# Designing a minibinder against a GIY-YIG domain-containing protein

The target is a GIY-YIG domain-containing protein.

Target sequence: MASVPERAWRAYLVRCGDGSLYAGATNDVKRRVAQHASGRGARYTRSRPPVVLAWRSPPLDKRAAHRLEARLKRLTRAEKLAITERRATGLLRRLLAASRQPLALASSSAQRA

Starting binder sequence: SLYERLARELAAIPSDFFDRNVLRLNFYFNAEFLAEDARLAAAGDEEGEEEIDEAFEAFYQLFWERWQRVQEERRRRQQ

The two are predicted to dock like this:
């Protein structure tokens, strides 16, 4: 069987035709965006063509990418837009740091506020 | 370059055709990038892979801008 070198995992944002932003995680951004564009992606994006890449994270391990995806899904639309426009450096830095941490540190973070 | 060719193709598409065929066009342009990505990966061309990632991002900024203009034109015609 032929094998393809594994690509780095990334979290990403796509922009949908209605102007909304959808978060995901994948180890092949171009292929995942193509799935969304062909109607073979998530239920959310299937009903909102066209679907285009708006932003992608630096390389992450798989768990960190999925943790960042979860954090992106909880952001407001304005915060996601700021990320896609490269206007949220501080927010993104904090999200990346949190996503790279083991779950034990996440419990400690819950006591801030 | 692939970016330059696809940008010219995008610009040449009439607005009515673009609006009616946005799904097929979205798929077509993605397929062009996937094919080039696969070719570069098979050749082990890491510099090319980085360049195609950048071209992909830039191209889809153009595609999104075209979509917005077409939607704005459609809204005006329905007034």
């Amino acid at each position: 069987m032929a094998s393809v070198p594994e690509r780095a995992w990334r979290a990403y944002l796509v922009r949908c035709g209605d102007g909304s932003l959808y978060a995901g995680a994948t180890n092949d951004v171009k292929r995942r965006v193509a799935q969304h564009a062909s109607g073979r992606g998530a239920r959310y994006t299937r009903s909102r063509p066209p679907v285009v890449l708006a932003w992608r994270s630096p390389p992450l391990d798989k768990r960190a990418a999925h943790r960042l995806e979860a954090r992106l899904k909880r952001l407001t639309r304005a915060e996601k837009l700021a990320i896609t426009e490269r206007r949220a450096t501080g927010l993104l830095r904090r999200l990346l740091a949190a996503s790279r941490q083991p779950l034990a540190l996440a419990s400690s973070s819950a006591q801030r506020a | 370059s692939l970016y330059e060719r696809l940008a010219r193709e995008l610009a040449a598409i009439p607005s009515d055709f673009f609006d009616r065929n946005v799904l097929r066009l979205n798929f077509y342009f993605n397929a062009e990038f996937l094919a080039e990505d696969a070719r570069l990966a098979a050749a082990g061309d890491e510099e090319g892979e980085e360049e195609i990632d950048e071209a992909f991002e830039a191209f889809y900024q153009l595609f999104w801008e075209r979509w917005q203009r077409v939607q704005e034109e459609r809204r005006r015609r329905q007034q």

Nothing here is measured: every structure and every effect on binding is a prediction.

## The binder's contact helices

A quick check on the binder replacement A41S: is it a predicted gain, loss or wash?

Result: A wash. Neither alanine nor serine at this helix 2 position keeps a steady contact with the target, so the added hydroxyl seems to have nothing to work with. The parent sequence, meaning the best design so far and the basis of each new mutant, stays as it is.

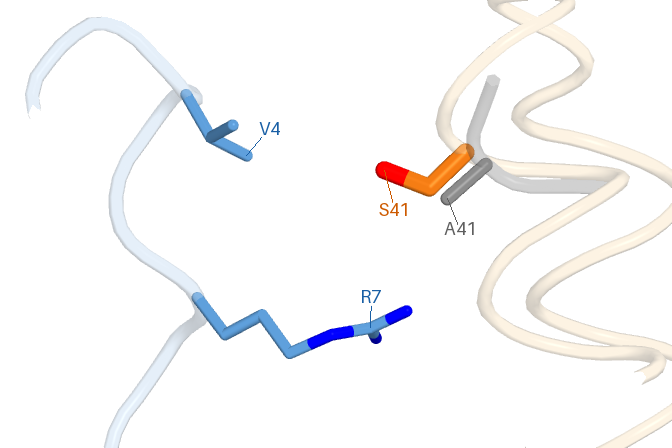
Binder replacement A41S is shown with target V4 and R7, with the old side chain gray, the new one orange and the target residues blue. Each close-up shows one of several predicted models, with close polar atoms joined by dashes; a bond that most other predictions lack is treated as absent in the text.

If we introduce L34W, does predicted binding go down?

Result: Yes, it drops. Binder L34, in helix 2, rests against K30 and R31 of a target helix, whose long side chains offer nonpolar surface below their charged tips. The tryptophan mutant cannot be placed on the target with confidence, possibly because the ring is too bulky here. L34 stays.

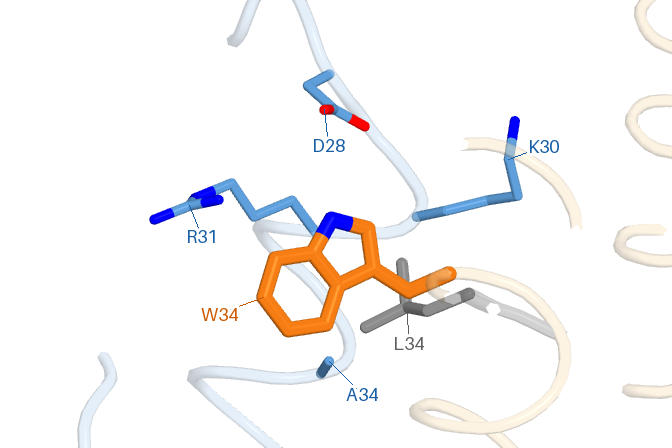
Binder replacement L34W is shown with target D28, K30, R31 and A34.

Is N26F/Y60R expected to make the binder stick better?

Result: No, predicted binding is far worse. In the parent sequence, N26 of helix 2 touches target A37 and hydrogen-bonds to the backbone of target V51, while Y60 of helix 3 lies against target V52. The mutant has no reliable bound model and is set aside. Phenylalanine cannot make that hydrogen bond, and arginine brings charge to a nonpolar contact, so either could be responsible.

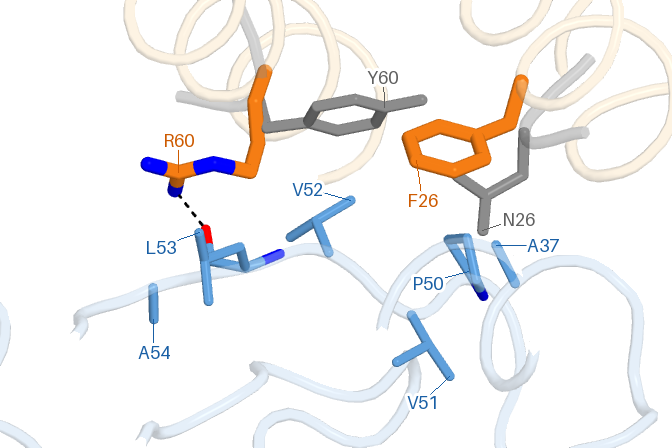
Binder replacements N26F/Y60R are shown with target A37, P50, V51, V52, L53 and A54.

## Around binder position 23

What does the prediction make of L23R: gain, loss or wash?

Result: A large gain. Binder L23, in helix 2, only grazes target A37 and P49. Arginine lies against P49 and hydrogen-bonds to the backbone of target R46, while binder N26 picks up a contact with target P50. Arginine probably suits this spot because its long stem can cover the proline while its tip reaches a backbone carbonyl. This mutant becomes the parent sequence.

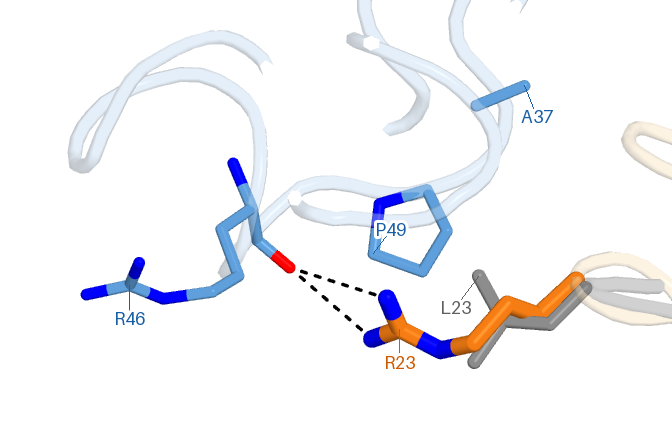
Binder replacement L23R is shown with target A37, R46 and P49.

If we now introduce R23L/I52M, does modelled binding fall?

Result: Yes, it falls sharply. Returning to leucine removes the hydrogen bond to target R46 and loosens the contact with target P49. In helix 3, binder I52 only brushes target K30, and methionine finds no lasting partner. Binder D37 also loses its salt bridge to target R7. The effect of L23R alone points to the reversal as the likely main cause, though I52M may contribute. Neither replacement is kept.

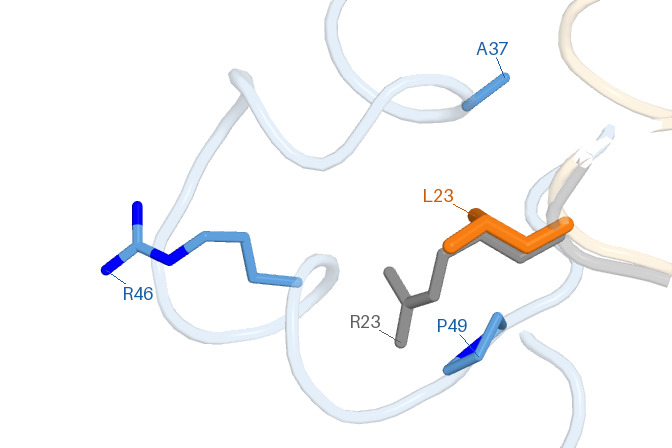
Binder replacement R23L is shown with target A37, R46 and P49.

Does R23E give the binder a better predicted grip?

Result: No, it makes it worse. Glutamate still lies against target P49, but the hydrogen bond to target R46 disappears, as does the contact between binder N26 and target P50. A carboxylate cannot donate a hydrogen bond to a carbonyl, which suggests that covering the proline is only part of what arginine provides. R23 stays.

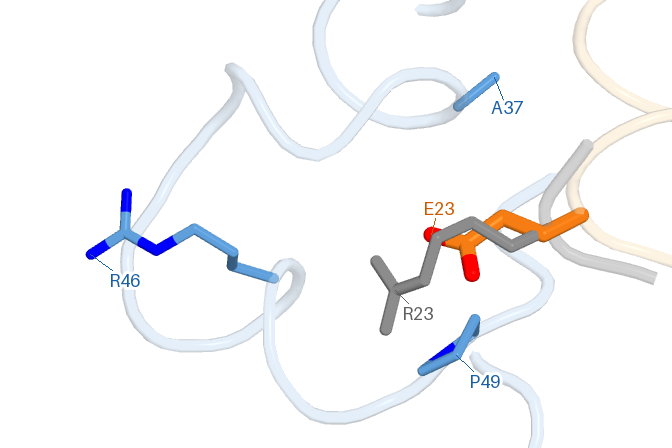
Binder replacement R23E is shown with target A37, R46 and P49.

## Facing the target's helix and strands

Is L34H/E57Q a computed gain, loss or wash?

Result: A loss. In the current parent sequence, L34 meets target K30, R31 and A34, whereas histidine keeps only R31. Binder E57, in helix 3, touches target L53 and forms a salt bridge with target R56, but neutral glutamine only skims them. Nonpolar contact and a charge pair are lost together, so their shares of the cost cannot be separated. The mutant is dropped.

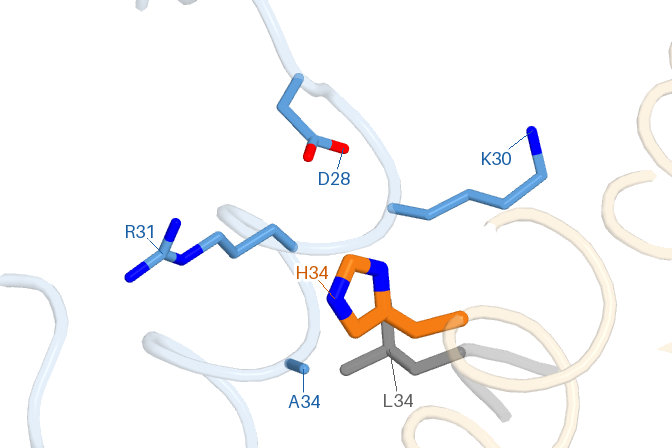
Binder replacement L34H is shown with target D28, K30, R31 and A34.

If we make D53E, is binding predicted to weaken?

Result: No, it holds steady. Binder D53, in helix 3, forms salt bridges with target K30 and R56 and also rests against R56. Glutamate does all of the same, so this basic patch appears to accept an acid of either length. With no clear advantage to the change, the parent sequence keeps D53.

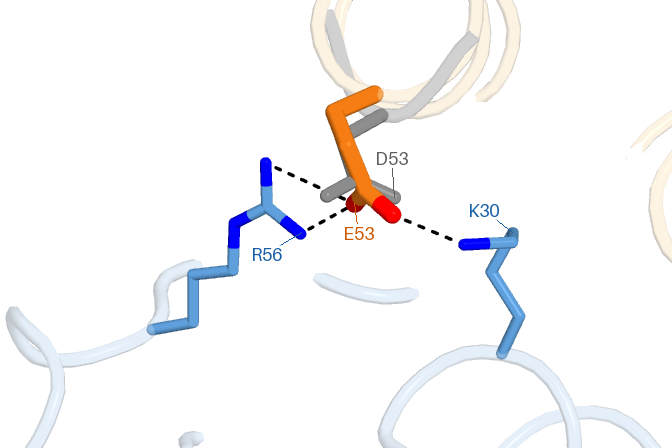
Binder replacement D53E is shown with target K30 and R56.

Would W64G be expected to tighten binding?

Result: No, predicted binding is much weaker. Binder W64, in helix 3, spreads across target R15, C16, G17 and V52, while glycine hardly reaches V52. Farther away, binder R23 loses its hydrogen bond to target R46, and binder D53 loses its hold on target R56. The broad ring may help seat the whole binder, and glycine may also destabilize the helix. W64 stays.

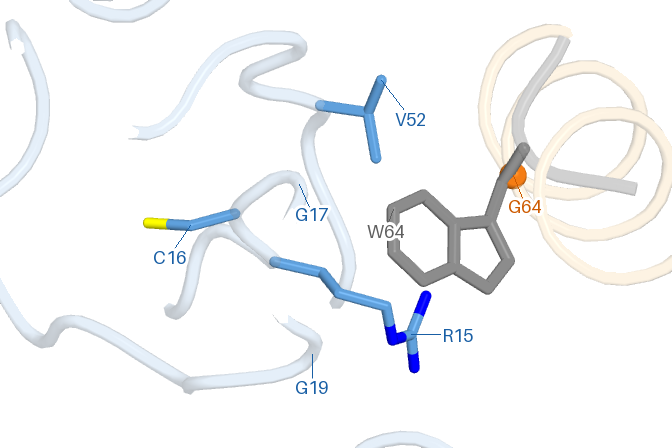
Binder replacement W64G is shown with target R15, C16, G17, G19 and V52.

How does N26Y/N30W come out in the prediction: gain, loss or wash?

Result: A large loss. Both binder asparagines sit in helix 2, where N26 meets target A37, P50 and the V51 backbone, and N30 meets target A34. With aromatic rings in their places, no dependable bound arrangement emerges. Crowding and the loss of the N26 hydrogen bond are plausible causes, but neither replacement is tested alone. Both asparagines stay.

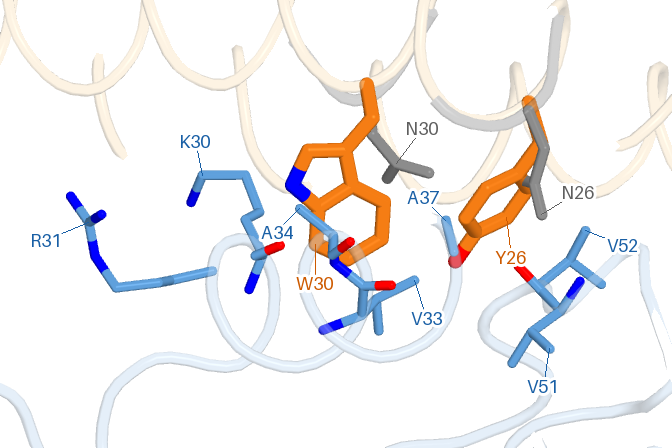
Binder replacements N26Y/N30W, laid onto the parent sequence's pose, are shown with target K30, R31, V33, A34, A37, V51 and V52.

If we try N26S/E57M, does computed binding go down?

Result: Yes, by a wide margin. Serine at binder position 26 makes only faint contact with target A37 and P50 and lacks the hydrogen bond to target V51, probably because it is too short. Methionine at position 57 still touches target L53 but cannot form a salt bridge with target R56. Either loss could matter, and the parent sequence is unchanged.

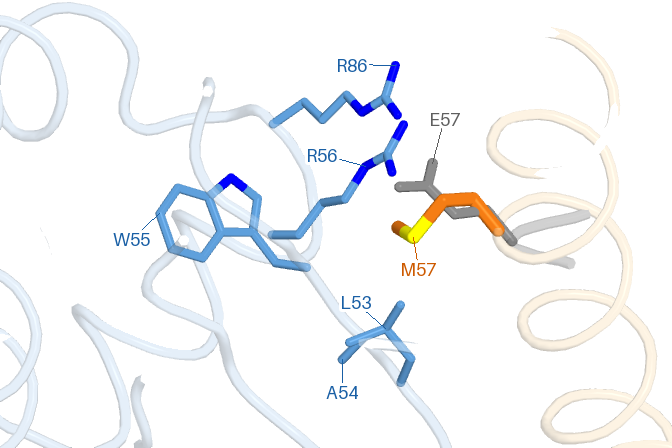
Binder replacement E57M is shown with target L53, A54, W55, R56 and R86.

## Across binder helices 2 and 3

Is F27T/I52L predicted to help the binder hold on?

Result: Yes, predicted binding improves. Binder F27, in helix 2, leans on target S38, whereas threonine only grazes target A37 and S38. At binder position 52, leucine brushes target K30 just as isoleucine does. Binder V22 gains a contact with target P49, but the contacts do not clearly explain the improvement or show which replacement supplies it. Both pass into the parent sequence.

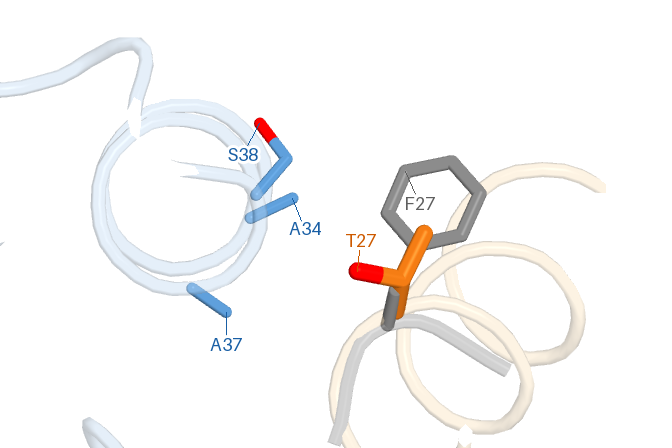
Binder replacement F27T is shown with target A34, A37 and S38.

A quick check on Y60F: modelled gain, loss or wash?

Result: A gain. Both rings sit against V52 in a target strand, and removing the hydroxyl may make a better match for that nonpolar side chain. Elsewhere, binder T27 gains a hydrogen bond to the backbone of target A37, while binder V22 gives up target P49, so a small shift in seating could also contribute. F60 joins the parent sequence.

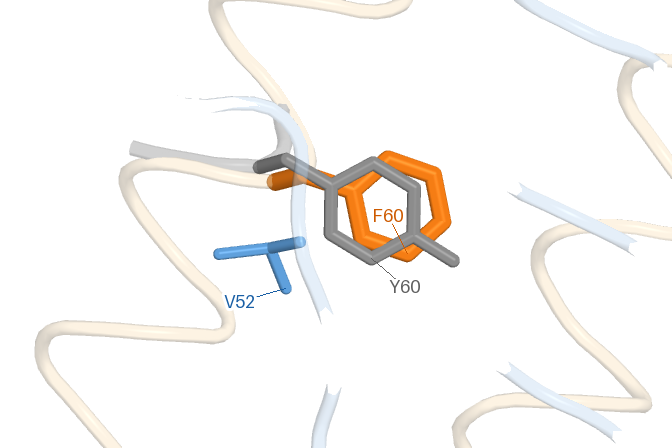
Binder replacement Y60F is shown with target V52.

If we introduce N26I/F56D, is binding expected to drop?

Result: Yes, it drops steeply. Isoleucine cannot reproduce the side-chain hydrogen bond from binder N26 to target V51. In helix 3, binder F56 nestles against target K30, V33 and L53, and aspartate would put a charge into this largely nonpolar contact. The mutant's placement on the target is uncertain, so both explanations remain inferences. N26 and F56 stay.

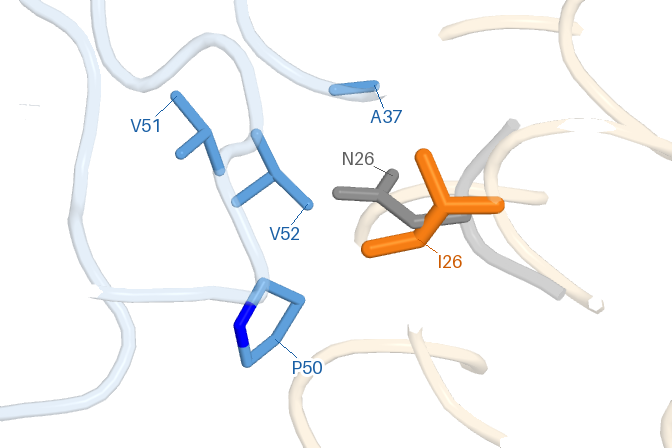
Binder replacement N26I, laid onto the parent sequence's pose, is shown with target A37, P50, V51 and V52.

Does L34D/E57P improve predicted binding?

Result: No, it makes it worse. Aspartate at binder position 34 keeps target R31, loses target K30 and A34, and sits near the like charge of target D28. Proline at position 57 gives up the salt bridge to target R56 and may strain helix 3. Binder T27 and N30 gain contacts, but the salt bridges from binder D37 to target R7 and from binder D53 to target R56 disappear. The cost cannot be assigned to one replacement, and neither is kept.

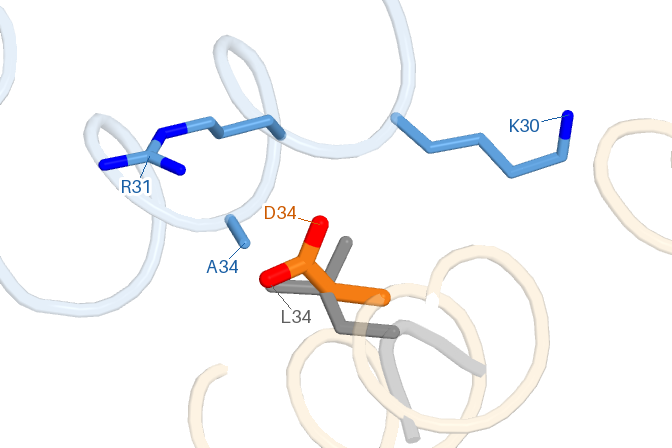
Binder replacement L34D is shown with target K30, R31 and A34.

## Along binder helix 3

Is W64P a predicted gain, loss or wash?

Result: A loss. Proline retains contact with target R15 and V52 but not C16 or G17. Binder W67 also stops resting against target G17, and binder T27 loses its hydrogen bond to target A37. Like glycine, proline covers less surface than tryptophan and is poorly suited to a helix, either of which could explain the outcome. W64 stays.

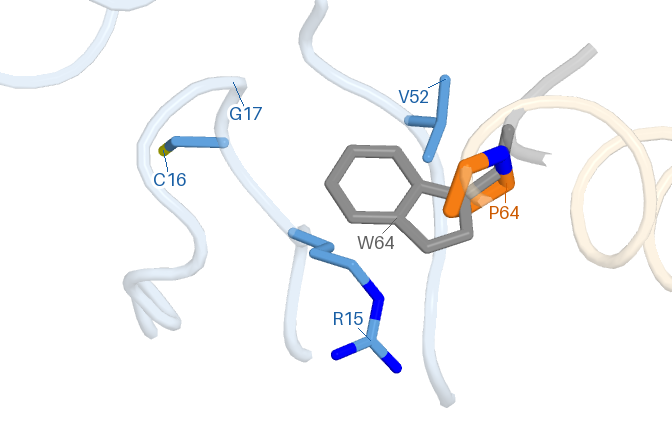
Binder replacement W64P is shown with target R15, C16, G17 and V52.

If we introduce E57W, does modelled binding go down?

Result: No, it stays roughly where it is. Tryptophan trades the salt bridge with target R56 for contact along target L53, A54, W55 and R56. Binder T27 gains target S38, but binder D37 loses target K30, salt bridge included, and binder D53 fits less closely against target R56. These changes appear to cancel, and the parent sequence keeps E57.

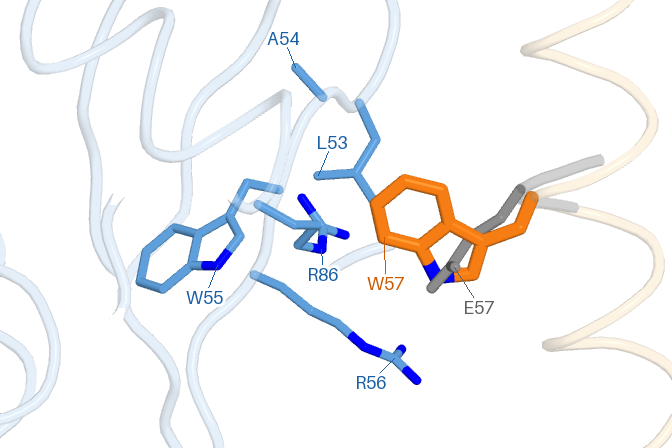
Binder replacement E57W is shown with target L53, A54, W55, R56 and R86.

## The whole interface

The best design overall carries L23R/F27T/I52L/Y60F. It is predicted to bind far better than the starting binder, and its interface is modelled with confidence.

Final binder sequence: SLYERLARELAAIPSDFFDRNVRRLNTYFNAEFLAEDARLAAAGDEEGEEELDEAFEAFFQLFWERWQRVQEERRRRQQ

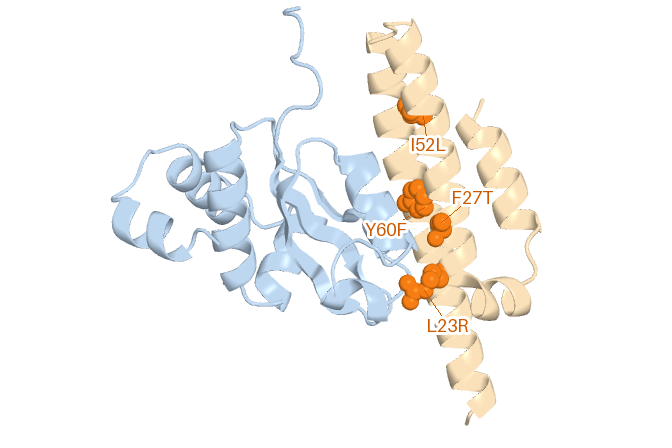
The final complex is shown with the target pale blue, the binder pale orange and the side chains that differ from the start as orange spheres.

On binder helix 2, the predictions favor side chains that hydrogen-bond to the target's backbone: R23 to target R46, N26 to target V51, and T27 to target A37. The case is clearest for R23, since positions 26 and 27 change only alongside others. Position 34 favors a medium-sized nonpolar side chain, leucine, against target K30, R31 and A34.

On helix 3, the predictions favor aromatic coverage. Binder F56 meets target K30, V33 and L53, binder F60 outperforms tyrosine against target V52, and binder W64 spans target R15, C16, G17 and V52. Binder F63 and W67, together with V22 from helix 2, cover target P50, though none of these is varied. The binder acids D37, D53 and E57 complement target R7, K30 and R56, with glutamate tolerated at position 53 and tryptophan at position 57.

The predictions argue against leucine or glutamate at binder position 23, tryptophan at 34, and glycine or proline at 64. On the weaker evidence of paired replacements, they also discourage giving up N26 or putting a charge into the nonpolar contacts at positions 34, 56 and 60.